Scientist: What is the most distinctive residue at this site?

Colleague: An isoleucine on a strand, with prolines and glutamates around it. The target is a DUF4258 domain-containing protein from an unclassified Methylobacterium. Every structure and binding outcome here is computed, not measured.

Scientist: The target sequence is: MRITDGTHALDNLADRALERVWIERTVTEPEVAEPDPKHPERIRAYRSVPERDGRILRVVSVPTEGGVHIITAFLDRSRRRPREVAV

The starting nanobody, numbered sequentially along its chain, is: QVQLVESGGGLVQAGGSLRLSCAASGSDFSILLMGWYRQAPGKQRELVAVITRSGSTKYADSVEGRSTISSDNAKNTVYLQLSSLKPEDTAVYYCNAFLFRRGRRPRLEAYWGQGTQVTVSS

Co-folded model of the target and the binder:
């Protein structure tokens, strides 16, 4: 699955204390995924980041012909671990 | 393996209507959302409409008021009703699904159909 991003979506990762590998891992192997409530064409993917003490990374994406396009990513201050979801 | 199978395309006169359908088949997946994109020659693939499992929808401005997306969740099937068709609606229409694959390594995946041609003549 190919992962692409917009001009600004992944700018300044170092300043935000984020790593691209965390974002790619979150999109590919999320612990939770759901449609974005405000933009139903987008998927929110969530995964804990062991490198950041288990804080939750949220990545929002849309489908592309060869994979997904990343819209935004950030550490979600309102969550510290994935919610338990029956699957 | 998951497959998306589209149907319903064809040639139609301007002002006419078509109904596209797309069924997802396979095992060990949960669909998060399905939708339709289209691609005219020389252009990028663009959103037409999307629907979530809960029934939330979004439409592109270009088809505002002229399209309706619906789903049969029990059949993993999505439908797109296009009406008041214009020559600029001519494109290949692709079904898309975001889904969560179950198995030894669960994954978020995006799947596409083979596309169905819609041609609107004046």
């Amino acid at each position: 699955m190919r992962i692409t991003d917009g001009t600004h979506a992944l700018d300044n990762l170092a300043d935000r204390a984020l790593e691209r590998v965390w974002i790619e891992r979150t999109v590919t192997e999320p612990e939770v995924a759901e449609p974005d409530p405000k933009h139903p064409e987008r998927i929110r993917a969530y995964r804990s980041v062991p490198e950041r003490d288990g804080r939750i990374l949220r990545v929002v994406s849309v489908p592309t012909e060869g994979g997904v396009h990343i819209i935004t990513a950030f550490l979600d201050r309102s969550r510290r671990r994935p919610r338990e979801v029956a699957v | 393996q998951v497959q998306l199978v589209e149907s319903g395309g064809g040639l139609v006169q301007a002002g006419g209507s078509l109904r596209l359908s797309c069924a997802a088949s396979g095992s060990d997946f949960s669909i998060l959302l399905m939708g339709w994109y289209r691609q005219a020659p020389g252009k990028q693939r663009e959103l037409v409409a999307v629907i979530t499992r809960s029934g939330s929808t979004k439409y592109a401005d270009s088809v505002e008021g002229r399209s309706t997306i619906s789903s049969d969740n029990a059949k993993n099937t999505v439908y797109l009703q296009l009406s008041s068709l214009k020559p600029e609606d001519t494109a290949v229409y692709y079904c898309n699904a975001f889904l969560f694959r179950r198995g030894r390594r669960p994954r978020l995946e995006a799947y596409w159909g083979q596309g169905t041609q819609v041609t609107v003549s004046s």

Are K58H, P106H and L108T together something I'd regret ordering?

Colleague: Probably; predicted binding gets worse. In CDR2, histidine still touches target E41 but loses the lysine's salt bridge. In CDR3, H106 reaches target V85, while T108 gives up packing on target I43 and trades a backbone hydrogen bond with target T28 for a bond to V27's backbone. Binder Y37 and N96 also lose target P63. Several losses could contribute, and we keep the starting design.

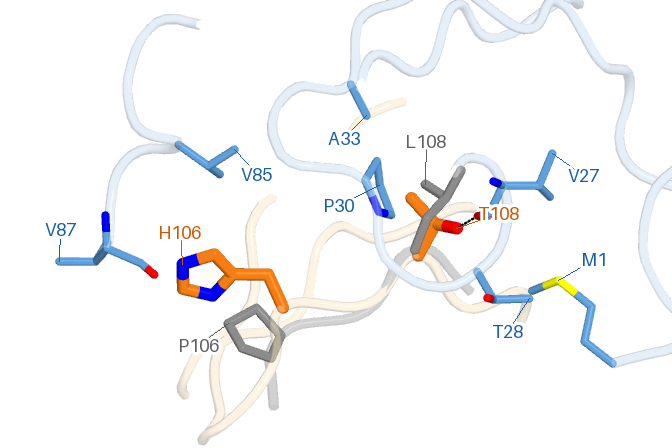
L108T and P106H near target V27, T28, P30 and V85, with old side chains gray, new ones orange and target residues blue. The close-ups each come from a single predicted structure, whose polar contacts are dashed; only those that persist from model to model count as bonds in the text.

Scientist: Is the L32Y mutant predicted to bind more strongly?

Colleague: No, it appears to bind more weakly. This CDR1 leucine sits against target A33 and I43. Tyrosine keeps both and adds P35, so the contacts don't explain the drop. We keep leucine.

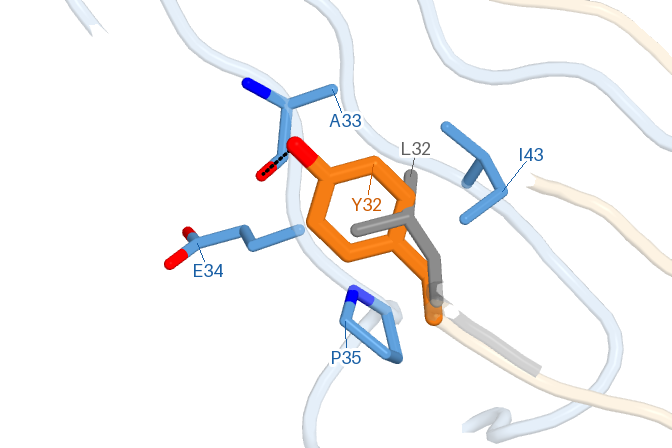
L32Y beside target A33, P35 and I43.

Scientist: Is the mutant with S56I, F98L and R105K an improvement over the working design?

Colleague: No, it's a large predicted step backward. Originally, S56 in CDR2 touches target P40, F98 in CDR3 covers target I43, V62, P63 and V68, and R105 forms a salt bridge with target E29. The mutant has no reliable placement, so we can't tell which substitution is responsible. None stays.

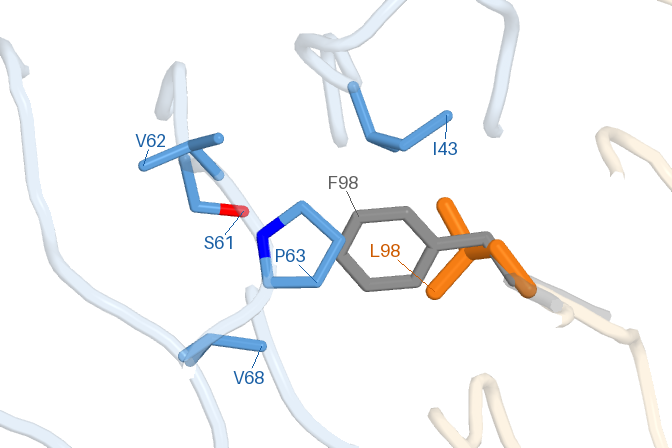
F98L near target I43, V62, P63 and V68.

Scientist: What's the verdict on F98M?

Colleague: Favourable: predicted binding improves. Methionine retains target I43 and P63 while giving up V62 and V68. A flexible hydrophobic chain may settle between those residues more comfortably than a rigid ring, even though it touches less. This becomes the working design.

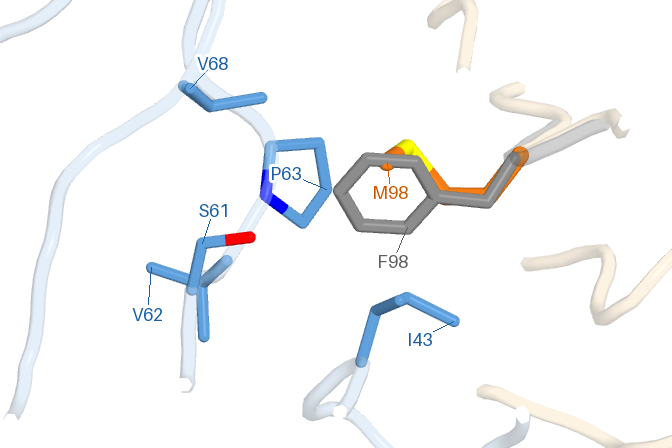
F98M near target I43, V62, P63 and V68.

Scientist: Would S30A hurt the binder's grip?

Colleague: No, modelled binding holds steady. Neither serine nor alanine at this CDR1 position makes a lasting target contact, so the hydroxyl seems to offer the interface little. We keep serine.

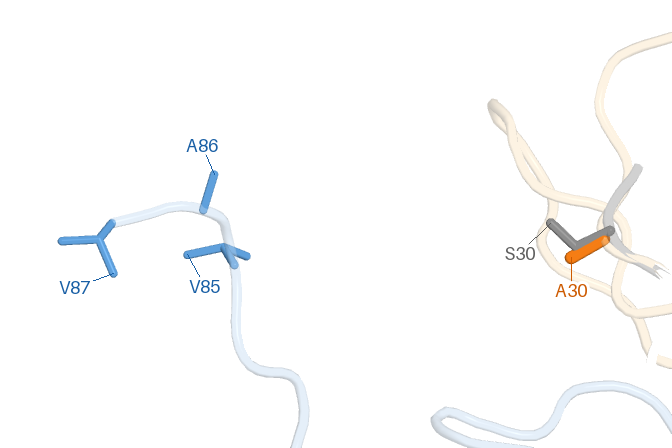
S30A with target V85, A86 and V87.

Scientist: Would I regret ordering T57D?

Colleague: Not really; predicted binding is about the same. Threonine and aspartate both only graze target P40 from CDR2, and the added negative charge finds no partner. Threonine stays.

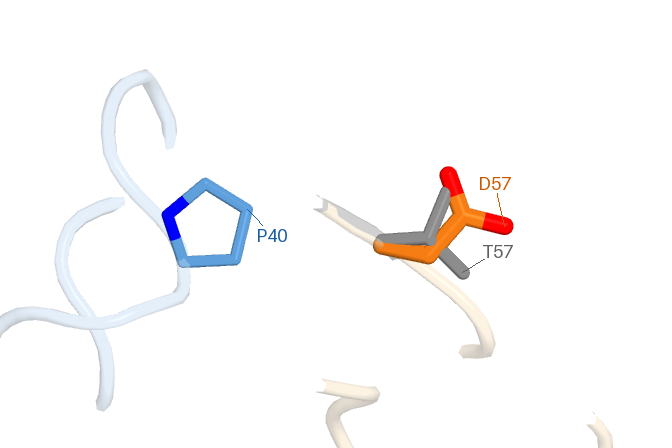
T57D near target P40.

Scientist: Is the mutant with F100Y, R105K and L108F predicted to bind more strongly?

Colleague: No, it appears weaker, although these CDR3 positions all keep their partners. Y100 still rests on target P30, and K105 still pairs with target E29. F108 retains the leucine's backbone bond to target T28 and its packing on P30 and I43. The contacts offer no explanation, and we adopt none of these.

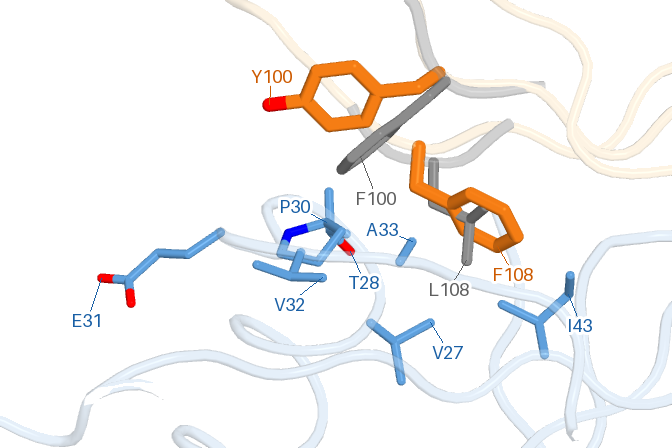
L108F and F100Y near target T28, P30 and I43.

Scientist: Does V50Y improve on the working design?

Colleague: No, it's a major setback in the prediction. The CDR2 valine lies against target E41, and with tyrosine the binder has no dependable binding position. There may be too little room beside that target loop for an aromatic ring. We keep valine.

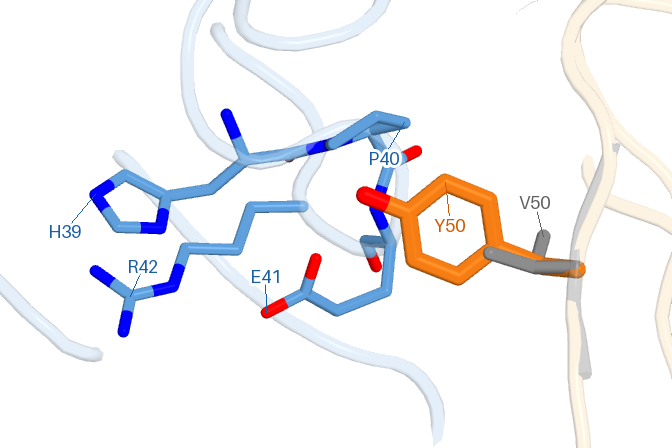
V50Y laid onto the earlier design's pose, near target P40 and E41.

Scientist: What's the verdict on T57R?

Colleague: Neutral, with predicted binding essentially unchanged. Arginine only brushes target P40, as threonine does. Since either charge is tolerated, this side chain probably contributes little to the interface. Threonine remains.

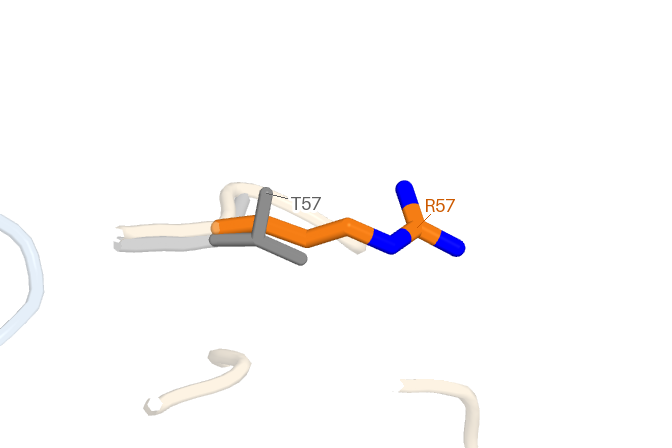
T57R, with no target residue close enough to be drawn.

Scientist: Would F100L weaken the grip?

Colleague: No, it's predicted to improve it. Phenylalanine rests on target P30, whereas leucine packs against A33. Binder R105 also gains packing on target E29, and binder L108 on target V27. The smaller side chain may let CDR3 seat more closely. F100L joins F98M in the working design.

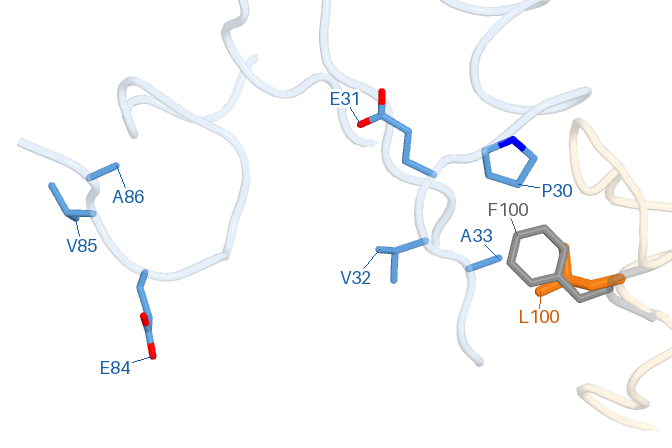
F100L near target P30 and A33.

Scientist: On that background, is L32Y something I'd regret ordering?

Colleague: Probably; computed binding gets worse again. Tyrosine adds target P35 to A33 and I43, but binder L100 loses target A33, and binder R105 loses its packing on target E29. The ring may crowd a surface that CDR1 shares with CDR3. Leucine stays.

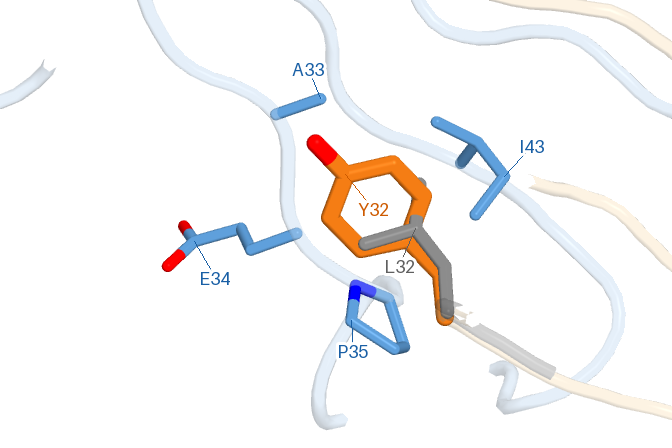
L32Y beside target A33, P35 and I43.

Scientist: Is the mutant with L32M, V50Y and M98I expected to bind more strongly?

Colleague: No, it appears far weaker, and the binder sits differently. Position 32 leaves target A33 and I43 for P35, E41 and P63. Y50 has no stable contact in place of valine's with target E41, and I98 keeps target P63 but loses I43. V50Y is a suspect, given its result alone, but the others may contribute. The working design stands.

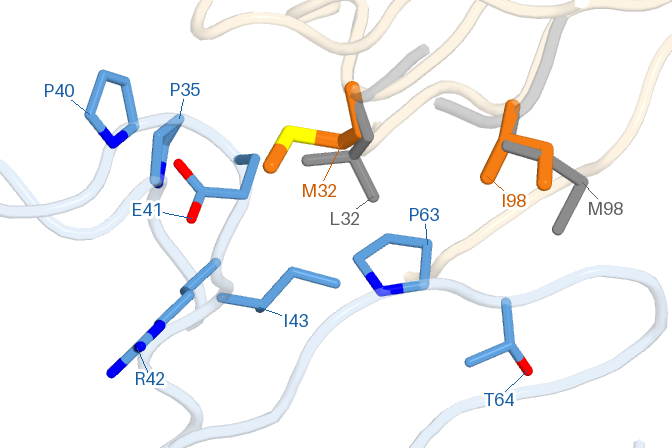
L32M and M98I near target P35, E41, I43 and P63, with the old binder laid onto the new pose.

Scientist: Are L33R, R102H and P106L together an improvement over the working design?

Colleague: Yes, a predicted improvement. In CDR1, L33 packs on target E41 and I43. Arginine instead hydrogen-bonds to the backbone of target P40 and E41, and packs against E41 and P63. Its long chain and hydrogen-bond donors suit a loop with available carbonyls. In CDR3, position 102 has no lasting contact either way, and 106 only skims the target around E29. R33 is the plausible source of the gain, but no mutant isolates it. All three carry forward.

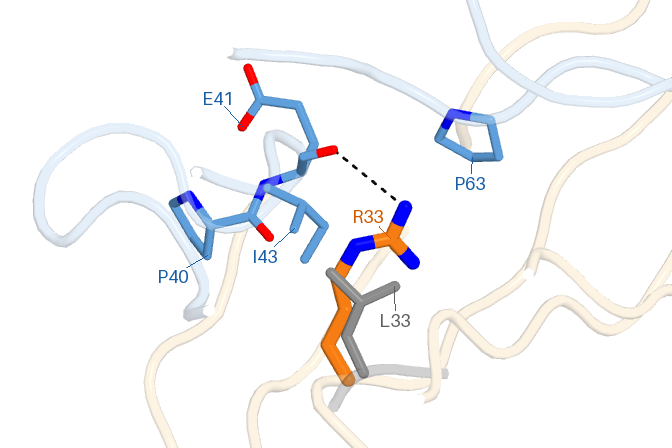
L33R near target P40, E41, I43 and P63.

Scientist: What's the verdict on N96G, R107S and L108F together?

Colleague: Strongly unfavourable, with much weaker predicted binding. In the working design's CDR3, N96 touches target P63, R107 forms a salt bridge with target E29, and L108 packs on target V27, P30 and I43. Glycine removes a side chain, serine removes a charge and phenylalanine adds bulk. No trustworthy binding arrangement emerges, so their effects can't be separated, and all are dropped.

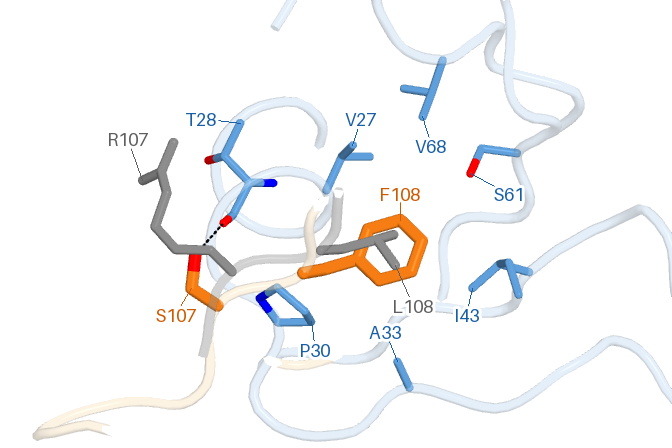
L108F and R107S with target V27, T28, P30 and I43.

Scientist: Would L32F, T52I and S56G together hurt the grip?

Colleague: Yes, they're predicted to weaken it greatly. F32 adds target E34 to the leucine's A33, P35 and I43. In CDR2, I52 keeps threonine's contacts with target P35 and P40, while G56 loses serine's with P40. An aromatic at 32 echoes the tyrosine mutants, but these modest contact changes don't account for so large a drop. We keep the working design.

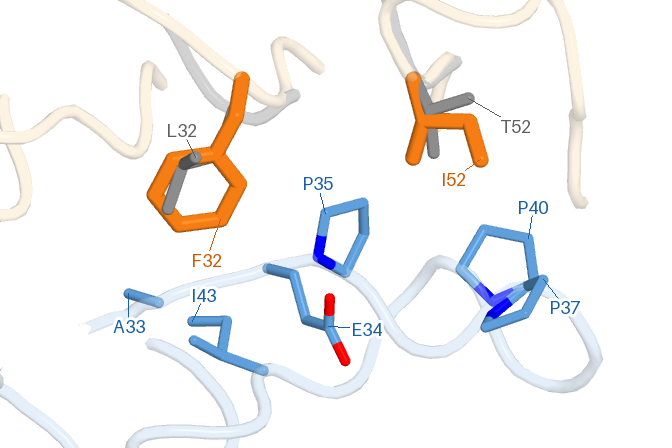
L32F and T52I near target A33, E34, P35, P40 and I43.

Scientist: Is L108V something I'd regret ordering?

Colleague: Probably; modelled binding gets much worse. Leucine spans target V27, P30 and I43 while its backbone bonds to T28. Valine retains only P30. Shorter and branched close to the backbone, it likely can't reach across the patch or hold CDR3 in place for that bond. The similarly shaped threonine also loses I43 and the T28 bond. Leucine stays.

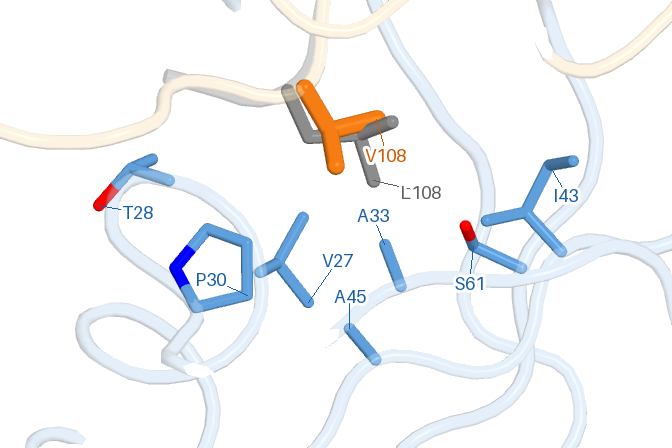
L108V near target V27, T28, P30 and I43.

Scientist: Is the mutant with L100F, L106Y and L108F predicted to bind more strongly?

Colleague: No, it appears much weaker. F100 adds target P30 to A33, and Y106 reaches target V87. F108 keeps target P30 and I43 and gains A33, but loses V27 and the T28 backbone bond. Binder L32 also loses target I43, and binder R33 loses target P63 and its bond to P40. The added rings may displace neighbouring loops, though no single one can be blamed. None is kept.

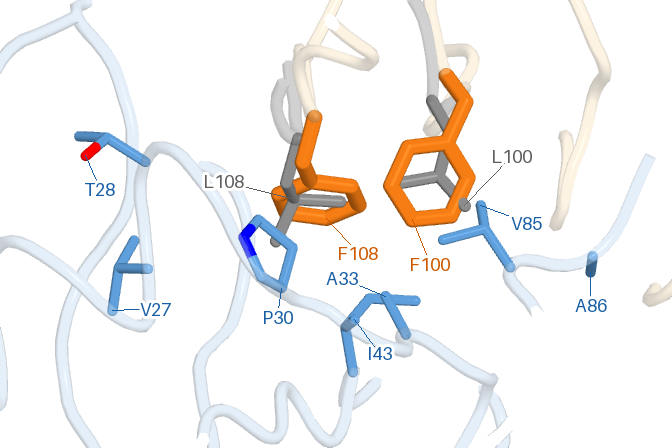
L108F and L100F near target V27, T28, P30, A33 and I43.

Scientist: Which design is best overall?

Colleague: The one carrying L33R, F98M, F100L, R102H and P106L. It is predicted to bind far better than the start, with a confidently modelled interface. Its sequence is: QVQLVESGGGLVQAGGSLRLSCAASGSDFSILRMGWYRQAPGKQRELVAVITRSGSTKYADSVEGRSTISSDNAKNTVYLQLSSLKPEDTAVYYCNAMLLRHGRRLRLEAYWGQGTQVTVSS

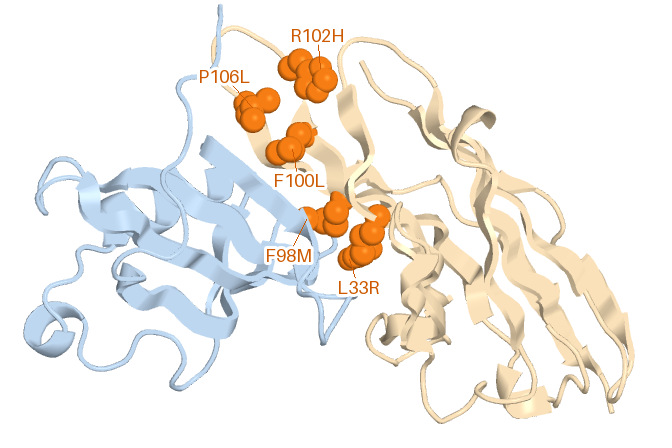
The final complex, with the target pale blue, the binder pale orange and side chains that differ from the start as orange spheres.

Scientist: So what does this target want from a binder?

Colleague: The predictions favor non-aromatic hydrophobic side chains around target I43 and A33: leucine at binder positions 32, 100 and 108, and methionine at 98. L108 has the clearest role, combining packing with a backbone bond to target T28.

At the target's P40 and E41 loop, they favor compact V50 and, less certainly, R33 for backbone hydrogen bonds. Binder N96 and framework Y37 and W112 meet target P63, while binder R45 and R107 pair with target E65 and E29. Binder R105 ends up near the like-charged target R47, a possible liability. Positions 30 and 57 tolerate the substitutions tried.

Avoid aromatic rings at 32 and 50 and a shorter side chain at 108. Be wary of rings at 100 and 108 too, though phenylalanine at 108 only appears alongside other substitutions. In these predictions, fit matters more than touching additional target residues.